Antibody mutations against an HPt domain-containing protein from Kriegella

A methionine on a loop between two helices is the landmark of this site on the target, an HPt domain-containing protein from Kriegella. Aspartates flank it, and a leucine-rich helical surface lies alongside.

Target sequence: MKNFKTLQSLTKNNANSDAANIDLKPLYDDCMGDCDMLEELIGLYKKNILEFVGQTKINLENQDCKGLKFSIHKLKCSLLLLKTQDLFNIVEKMHVICVAEEDTGQLQNLFKCFLDSYPSIERAIDKQFLNLLNKE

Starting antibody Fv: VH: QVQLQQSGPELEKPGASVKISCKASGYTFTDDSVNWVKQSHGKSLEWIGLIFPFFGVTSYNQKFRGKATLTVDKSSSTAYMDLLSLTSEDSAVYFCARLRLGESLLDYWGSGTPVTVSS VL: DIELTQSPAIMSASPGEKVTMTCSASSSVNFLHWYQQKSGTSPKRWIYDASILLSGVPGRFSGSGSGNSYSLTISSVEAEDDATYYCQQVYKIPATFGSGTKVEIK

This is the structural model for those sequences.
Amino acid sequence: MKNFKTLQSLTKNNANSDAANIDLKPLYDDCMGDCDMLEELIGLYKKNILEFVGQTKINLENQDCKGLKFSIHKLKCSLLLLKTQDLFNIVEKMHVICVAEEDTGQLQNLFKCFLDSYPSIERAIDKQFLNLLNKE
Amino acid sequence: QVQLQQSGPELEKPGASVKISCKASGYTFTDDSVNWVKQSHGKSLEWIGLIFPFFGVTSYNQKFRGKATLTVDKSSSTAYMDLLSLTSEDSAVYFCARLRLGESLLDYWGSGTPVTVSS
Amino acid sequence: DIELTQSPAIMSASPGEKVTMTCSASSSVNFLHWYQQKSGTSPKRWIYDASILLSGVPGRFSGSGSGNSYSLTISSVEAEDDATYYCQQVYKIPATFGSGTKVEIK
């Protein structure tokens, strides 16, 4: 099974990227307007991303599918919380490949897509949070 | 079918503490927050605070800081509220309610736990 | 704290009458819900974001408003509408509820 369309879809889909579509207002409202709680949740999101990145480097290097599945599972709640759907879709594809015990070369490509996408998402989150703070 | 099953009525003396439980079923407990609401007899509803079970992160109404403590046990899908140093003003019905993420709505409520503080 | 003032506190209506109740916020809010509570029961979700009826809510109910002025209307009340209706803002911590409007059906 070829994943060429999948990889092109991920890299081509900048118009629907998480960075362009991030909106913290729903989560702010879920926090009952508590900016301190929102800031704490954003911090946990970023921490969980960094943990995933570090563990995935190790798990891919060691061909540790069990470790990779665990790291993906831990991250999903954070990705859904901030509605970073493109990152969620990437880790879902990694999960499917890992469960099927298939081509680790595709896992490296998906992980690269994740790494390439995240910095702009983080900047968009930070910008949105500052905008919420300035509105009082 | 979403359900929030609360612990039964409590009768306590002033100065005591009580722990109220709220067991969730019919949804993934860690997907949504749990909120707590106080309803004193003949009075409106007061929001106490919320907890995100996956993260353990809490937010409190300032009025209830030091009075209420919110915790969860993810393995049993149960939320808890501890009320400390009870006074007659704490006599009320206490509700837990689910807040579905993205909607900011208390969409399912427990049946309530009456707490009576006698002098 | 954002104070929500509901009016009237109590109203009586006969089946088939139109009733309107209001919820007034002490400052502008962007996100307001309504709940129904029947005597001896817990509150139920009713109206989402001022105007969207939630599943199971009869079509005779409607909500409107924005900013600091909101209303709930029952176009033709029925006996089952005997309840207290609460508005809630979730815009600014702490989340607050209105004082309630008790609708008595006679």

All structures and binding effects described here are computed, not measured. Numbering runs sequentially along each chain. Antibody residues are marked heavy-chain or light-chain, and unmarked residues belong to the target.

At the outset, heavy-chain Trp47, Leu50 and Leu99 and light-chain Val90 and Ala95 surround Met32. CDR-H2 covers Met37, Leu41 and Leu44, while CDR-H3 hydrogen-bonds to Asp30. Each step is made on the current lead, initially this Fv.

1. Heavy-chain S104T adds a methyl group to a CDR-H3 serine that rests against Asp29 and hydrogen-bonds to Asp30. Benchmarked against the current lead, the variant ranks far lower for predicted binding and is dropped. It cannot be placed reliably on the target, so its contacts are unknown. A branched side chain may crowd the bonding around Asp30.

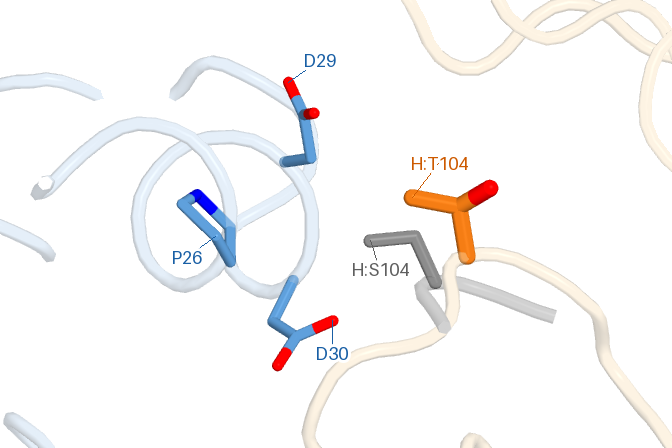
Heavy-chain S104T, with the old side chain in gray, the new one in orange, and target Pro26, Asp29 and Asp30 in blue. Each close-up shows one of several predicted models, with close polar atoms joined by dashes; some don't hold up in repeat predictions, and the text doesn't count them.

2. Heavy-chain F52L replaces a CDR-H2 ring lying against Cys31, Met37 and Leu41. The mutation is predicted to leave binding about as it is, and is not kept. Leucine loses Cys31 but holds the other contacts, suggesting that an aliphatic side chain can do most of this job.

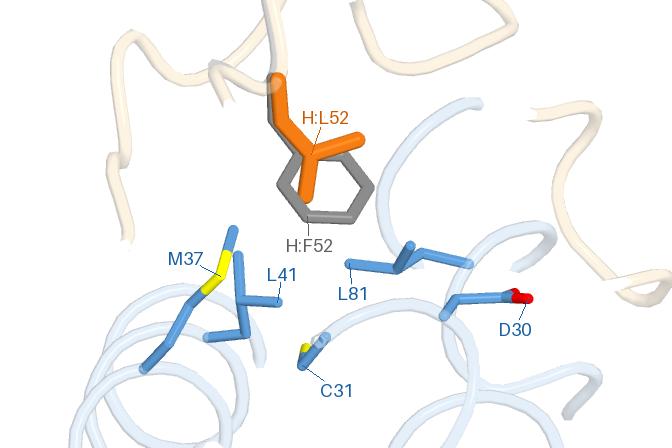
Heavy-chain F52L with target Cys31, Met37 and Leu41.

3. Light-chain Y91N changes a CDR-L3 tyrosine that only grazes Tyr28 and Gly33. Afterward the antibody is expected to bind much as before, so tyrosine stays. Asparagine brushes the same residues, and light-chain Lys92 gains a salt bridge to Glu136. The ring apparently contributes little.

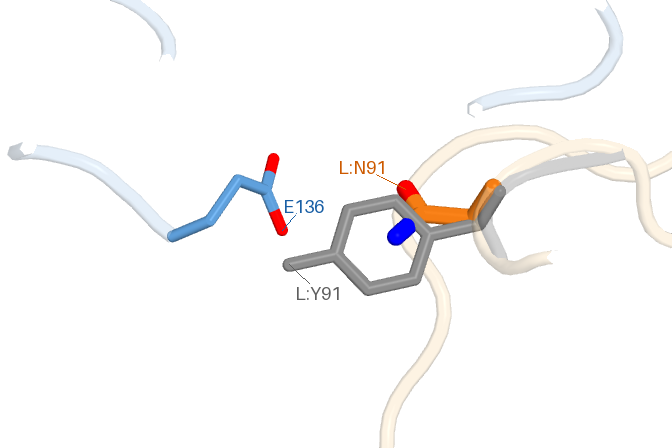
Light-chain Y91N with target Glu136, the old antibody superimposed on the new pose.

4. Light-chain F31R puts arginine in place of a CDR-L1 phenylalanine that leans on Asp29. Here the mutation raises predicted binding, and the variant becomes the current lead. Arginine makes only glancing contact with Asp29. Elsewhere, heavy-chain Phe55 gains Ser78 and light-chain Ile93 settles against Met32, while some heavy-chain contacts with Asp29, Cys31 and Met32 lapse. Positive charge probably suits this acidic stretch, although no salt bridge appears in this model.

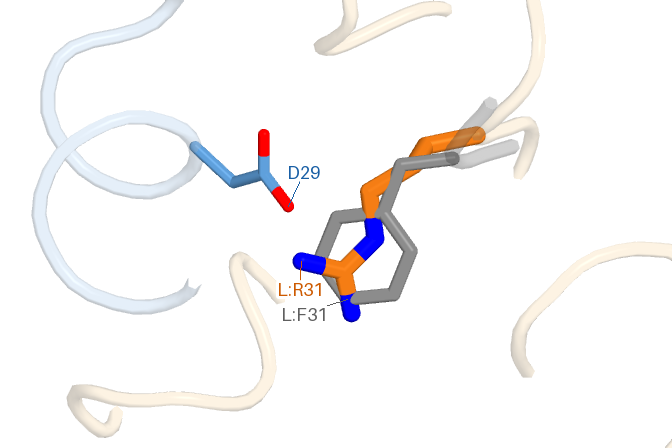
Light-chain F31R with target Asp29.

5. Light-chain V90M lengthens a CDR-L3 side chain touching Met32. The variant ranks about level with the current lead for predicted binding and is set aside. The new methionine also touches Met32, presumably flexing to fit without adding anything useful.

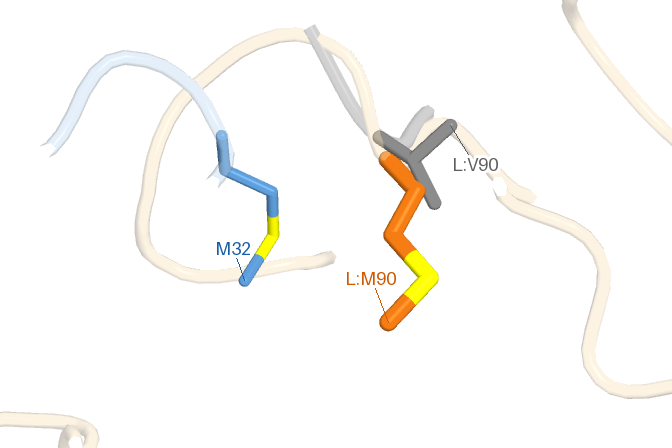
Light-chain V90M with target Met32.

6. Heavy-chain F55R/light-chain R31K replaces a CDR-H2 ring covering Leu41, Leu44, Ser78 and Leu81, along with the arginine near Asp29. The pair weakens modelled binding and is discarded. Light-chain Lys31 forms a salt bridge with Asp29. Heavy-chain Arg55 keeps Leu44 and hydrogen-bonds to Asn48, but gives up the remaining packing and approaches the like charge of Lys47. That seems the likelier cost, though neither mutation is tested alone.

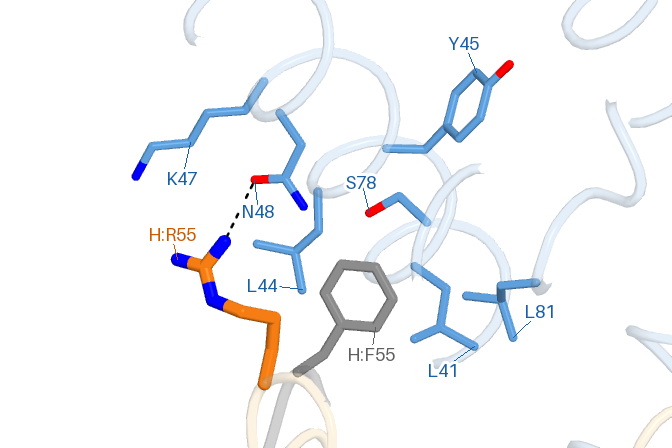
Heavy-chain F55R with target Leu41, Leu44, Lys47, Asn48, Ser78 and Leu81.

7. Heavy-chain G102Y adds a side chain to a CDR-H3 glycine whose only contact is a backbone hydrogen bond to Asp30. After this mutation the antibody is expected to bind more tightly, and it becomes the current lead. Tyrosine keeps that bond, lies against Pro26, Leu27 and Lys83, and hydrogen-bonds to the backbone of Leu80, Leu81 and Lys83. Asp30 loses a bond to heavy-chain Ser104 but gains one to the backbone of heavy-chain Glu103. The benefit plausibly comes from a ring that fills vacant space and brings a polar group to the end of a helix.

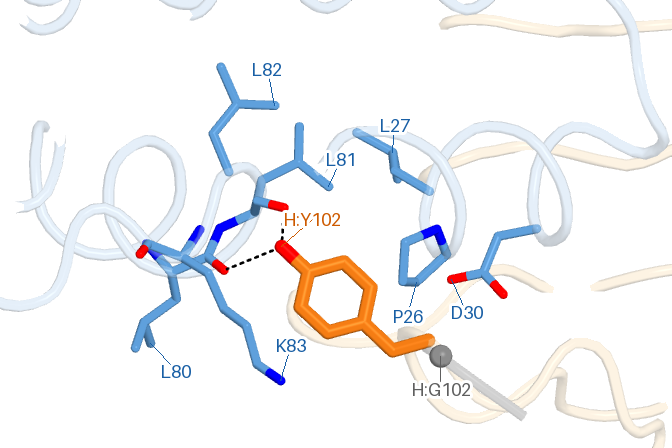
Heavy-chain G102Y with target Pro26, Leu27, Asp30, Leu80, Leu81 and Lys83.

8. Light-chain Y91R replaces the CDR-L3 tyrosine, which now just skims Gly33. Here computed binding rises, and the arginine joins the current lead. It only brushes Tyr28, Met32 and Gly33, but Asp29 gains a hydrogen bond from light-chain Asn30 and contact with light-chain Val90, and heavy-chain Tyr102 packs against Leu81. Since asparagine made little difference on an earlier lead, added charge is a likelier explanation than removal of the ring.

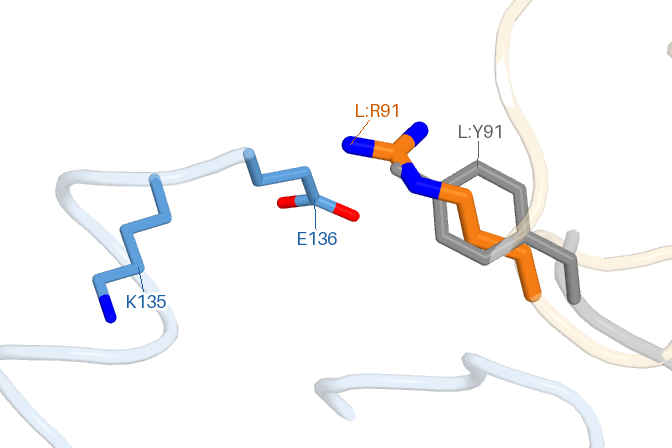
Light-chain Y91R with target Lys135 and Glu136.

9. Heavy-chain Y102E exchanges the ring that contacts Pro26, Leu81 and Lys83 and bonds to the helix end for a carboxylate. Against the current lead, the variant ranks lower for predicted binding and is dropped. Glutamate forms a salt bridge with Lys83 but loses Pro26 and the bonds to the target backbone. The ion pair apparently cannot repay those losses.

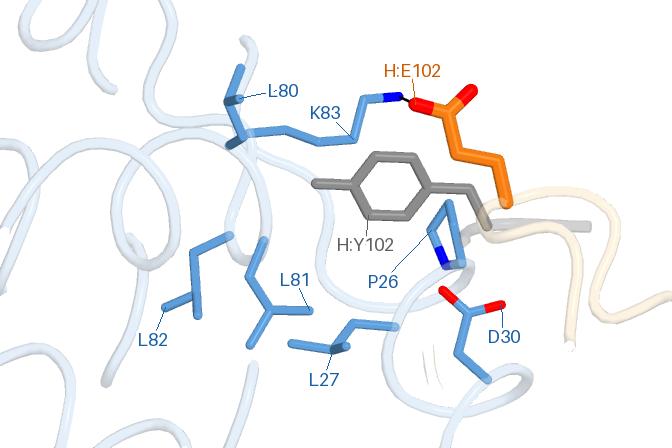
Heavy-chain Y102E with target Pro26, Asp30, Leu80, Leu81 and Lys83.

10. Heavy-chain Y102W/S104L enlarges both that tyrosine and the serine that touches Asp29, each of which bonds through its backbone to Asp30. Together they greatly weaken predicted binding, and neither is kept. Tryptophan contacts Asp30, Leu81 and Lys83, and leucine contacts Asp30, but the hydrogen bonds of both positions vanish. The bulk may displace CDR-H3, though the blame cannot be apportioned.

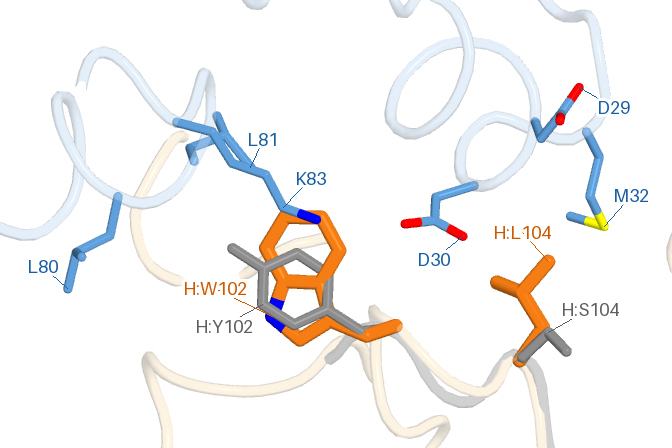
Heavy-chain Y102W/S104L with target Asp29, Asp30, Leu81 and Lys83, the old antibody superimposed on the new pose.

11. Light-chain V90F places a ring where valine meets Asp29 and Met32. Afterward the antibody is expected to bind far more loosely, so valine stays. Phenylalanine contacts Asp30 and Met32, while heavy-chain Glu103 loses its bond to Asp30 and heavy-chain Tyr102 its packing against Leu81. Given that methionine was tolerated, rigid bulk is the probable trouble.

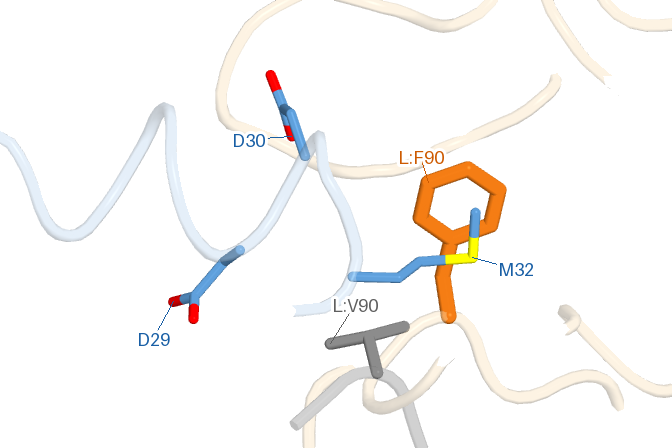
Light-chain V90F with target Asp29, Asp30 and Met32.

12. Heavy-chain F54R/L101V alters a CDR-H2 phenylalanine on Cys77 and a CDR-H3 leucine on Leu81. Here the pair lowers modelled binding and is not carried forward. Arginine still reaches Cys77, but valine scarcely reaches Asp30 or Leu81, and heavy-chain Phe52 and Phe55 lose some packing. Thinner hydrophobic coverage could explain the result, with either mutation contributing.

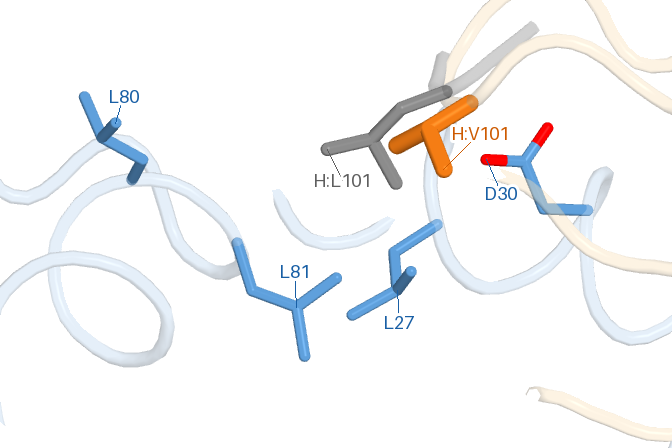
Heavy-chain L101V with target Leu27, Asp30, Leu80 and Leu81.

13. Light-chain A95E changes a small CDR-L3 residue sitting against Met32. Compared with the current lead, the variant ranks far lower for predicted binding and is discarded. Glutamate still touches Met32, so the contacts do not explain the fall. Burying a larger, charged group among nonpolar neighbors is a plausible cost.

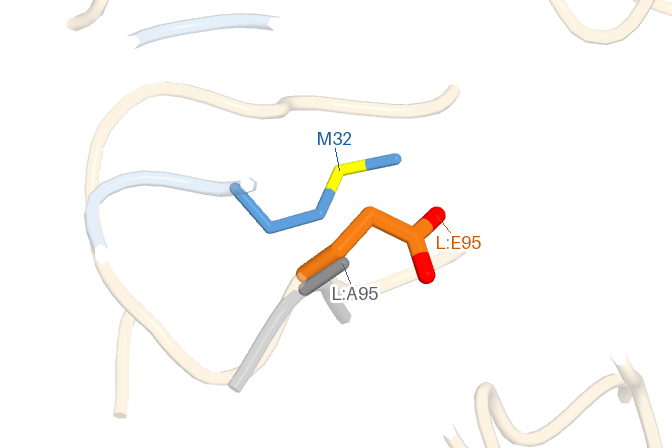
Light-chain A95E with target Met32.

14. Heavy-chain D31H/Y102H replaces a CDR-H1 aspartate that has no consistent target contact, and the tyrosine bridging Pro26 and the helix end. The pair strengthens predicted binding and gives a new current lead. Heavy-chain His31 lightly touches Cys77 and Leu80, and heavy-chain Leu101 gains Leu80. Heavy-chain His102 retains packing with Pro26 and Lys83, the bond to Asp30, and those to the backbone of Leu80 and Leu81. The smaller ring may fit well, and shedding an acid may suit an acidic site, but neither effect is isolated.

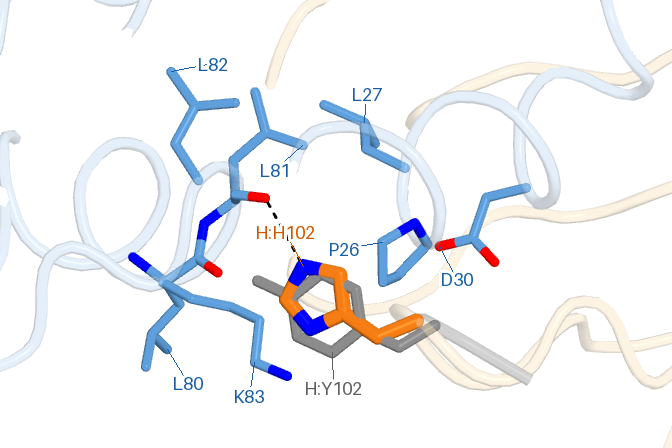
Heavy-chain Y102H with target Pro26, Asp30, Leu80, Leu81 and Lys83.

15. Heavy-chain H102I swaps that histidine, with its contacts to Pro26, Lys83 and the helix end, for a branched hydrocarbon. The antibody is then expected to bind far more loosely, so histidine stays. Isoleucine keeps Lys83 and the backbone bond to Asp30, but loses Pro26 and the bonds to Leu80 and Leu81. Heavy-chain Leu101 also leaves those leucines. Nonpolar bulk alone seems a poor substitute for a hydrogen-bonding ring.

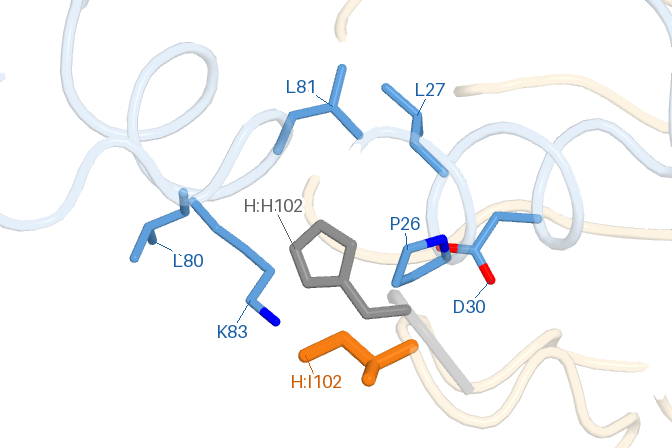
Heavy-chain H102I with target Pro26, Asp30, Leu80, Leu81 and Lys83.

The best design overall comes from step 14 and carries heavy-chain D31H/G102H and light-chain F31R/Y91R. It ranks far above the start for predicted binding. In its confidently modelled interface, light-chain Arg31 and Arg91 form salt bridges with Asp29 and Glu136, respectively.

Final design: VH: QVQLQQSGPELEKPGASVKISCKASGYTFTHDSVNWVKQSHGKSLEWIGLIFPFFGVTSYNQKFRGKATLTVDKSSSTAYMDLLSLTSEDSAVYFCARLRLHESLLDYWGSGTPVTVSS VL: DIELTQSPAIMSASPGEKVTMTCSASSSVNRLHWYQQKSGTSPKRWIYDASILLSGVPGRFSGSGSGNSYSLTISSVEAEDDATYYCQQVRKIPATFGSGTKVEIK

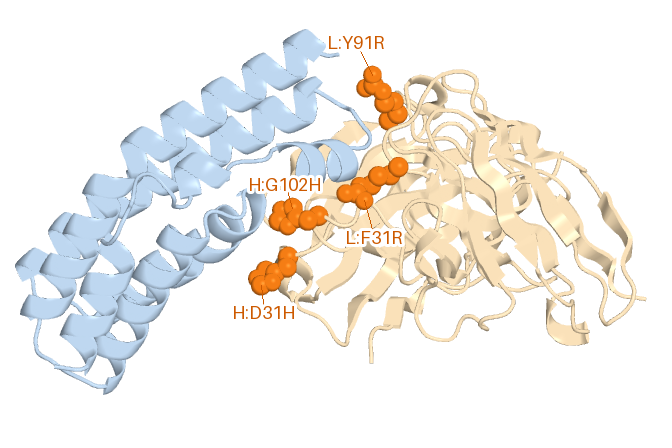
The final complex, with the target pale blue, the antibody pale orange and the side chains that differ from the start as orange spheres.

The predictions favor a nonpolar enclosure for Met32, built from heavy-chain Trp47 and compact residues at light-chain 90 and 95, with a backbone hydrogen bond from light-chain Ile93. They favor hydrophobic side chains over the helices at heavy-chain 50, 52, 54, 55, 57 and 101, although that rests mostly on contacts and paired mutations. At the acidic rim they prefer arginine at light-chain 31 and 91.

In CDR-H3, the models favor backbone bonds from heavy-chain 102 to 104 to Asp30, a small serine at 104, and tyrosine or histidine at 102 to meet Pro26 and bond to the backbone of Leu80 and Leu81. They argue against glutamate or isoleucine at heavy-chain 102, branching at heavy-chain 104, a rigid ring at light-chain 90, an acid at light-chain 95 and, less certainly, arginine in place of the CDR-H2 rings.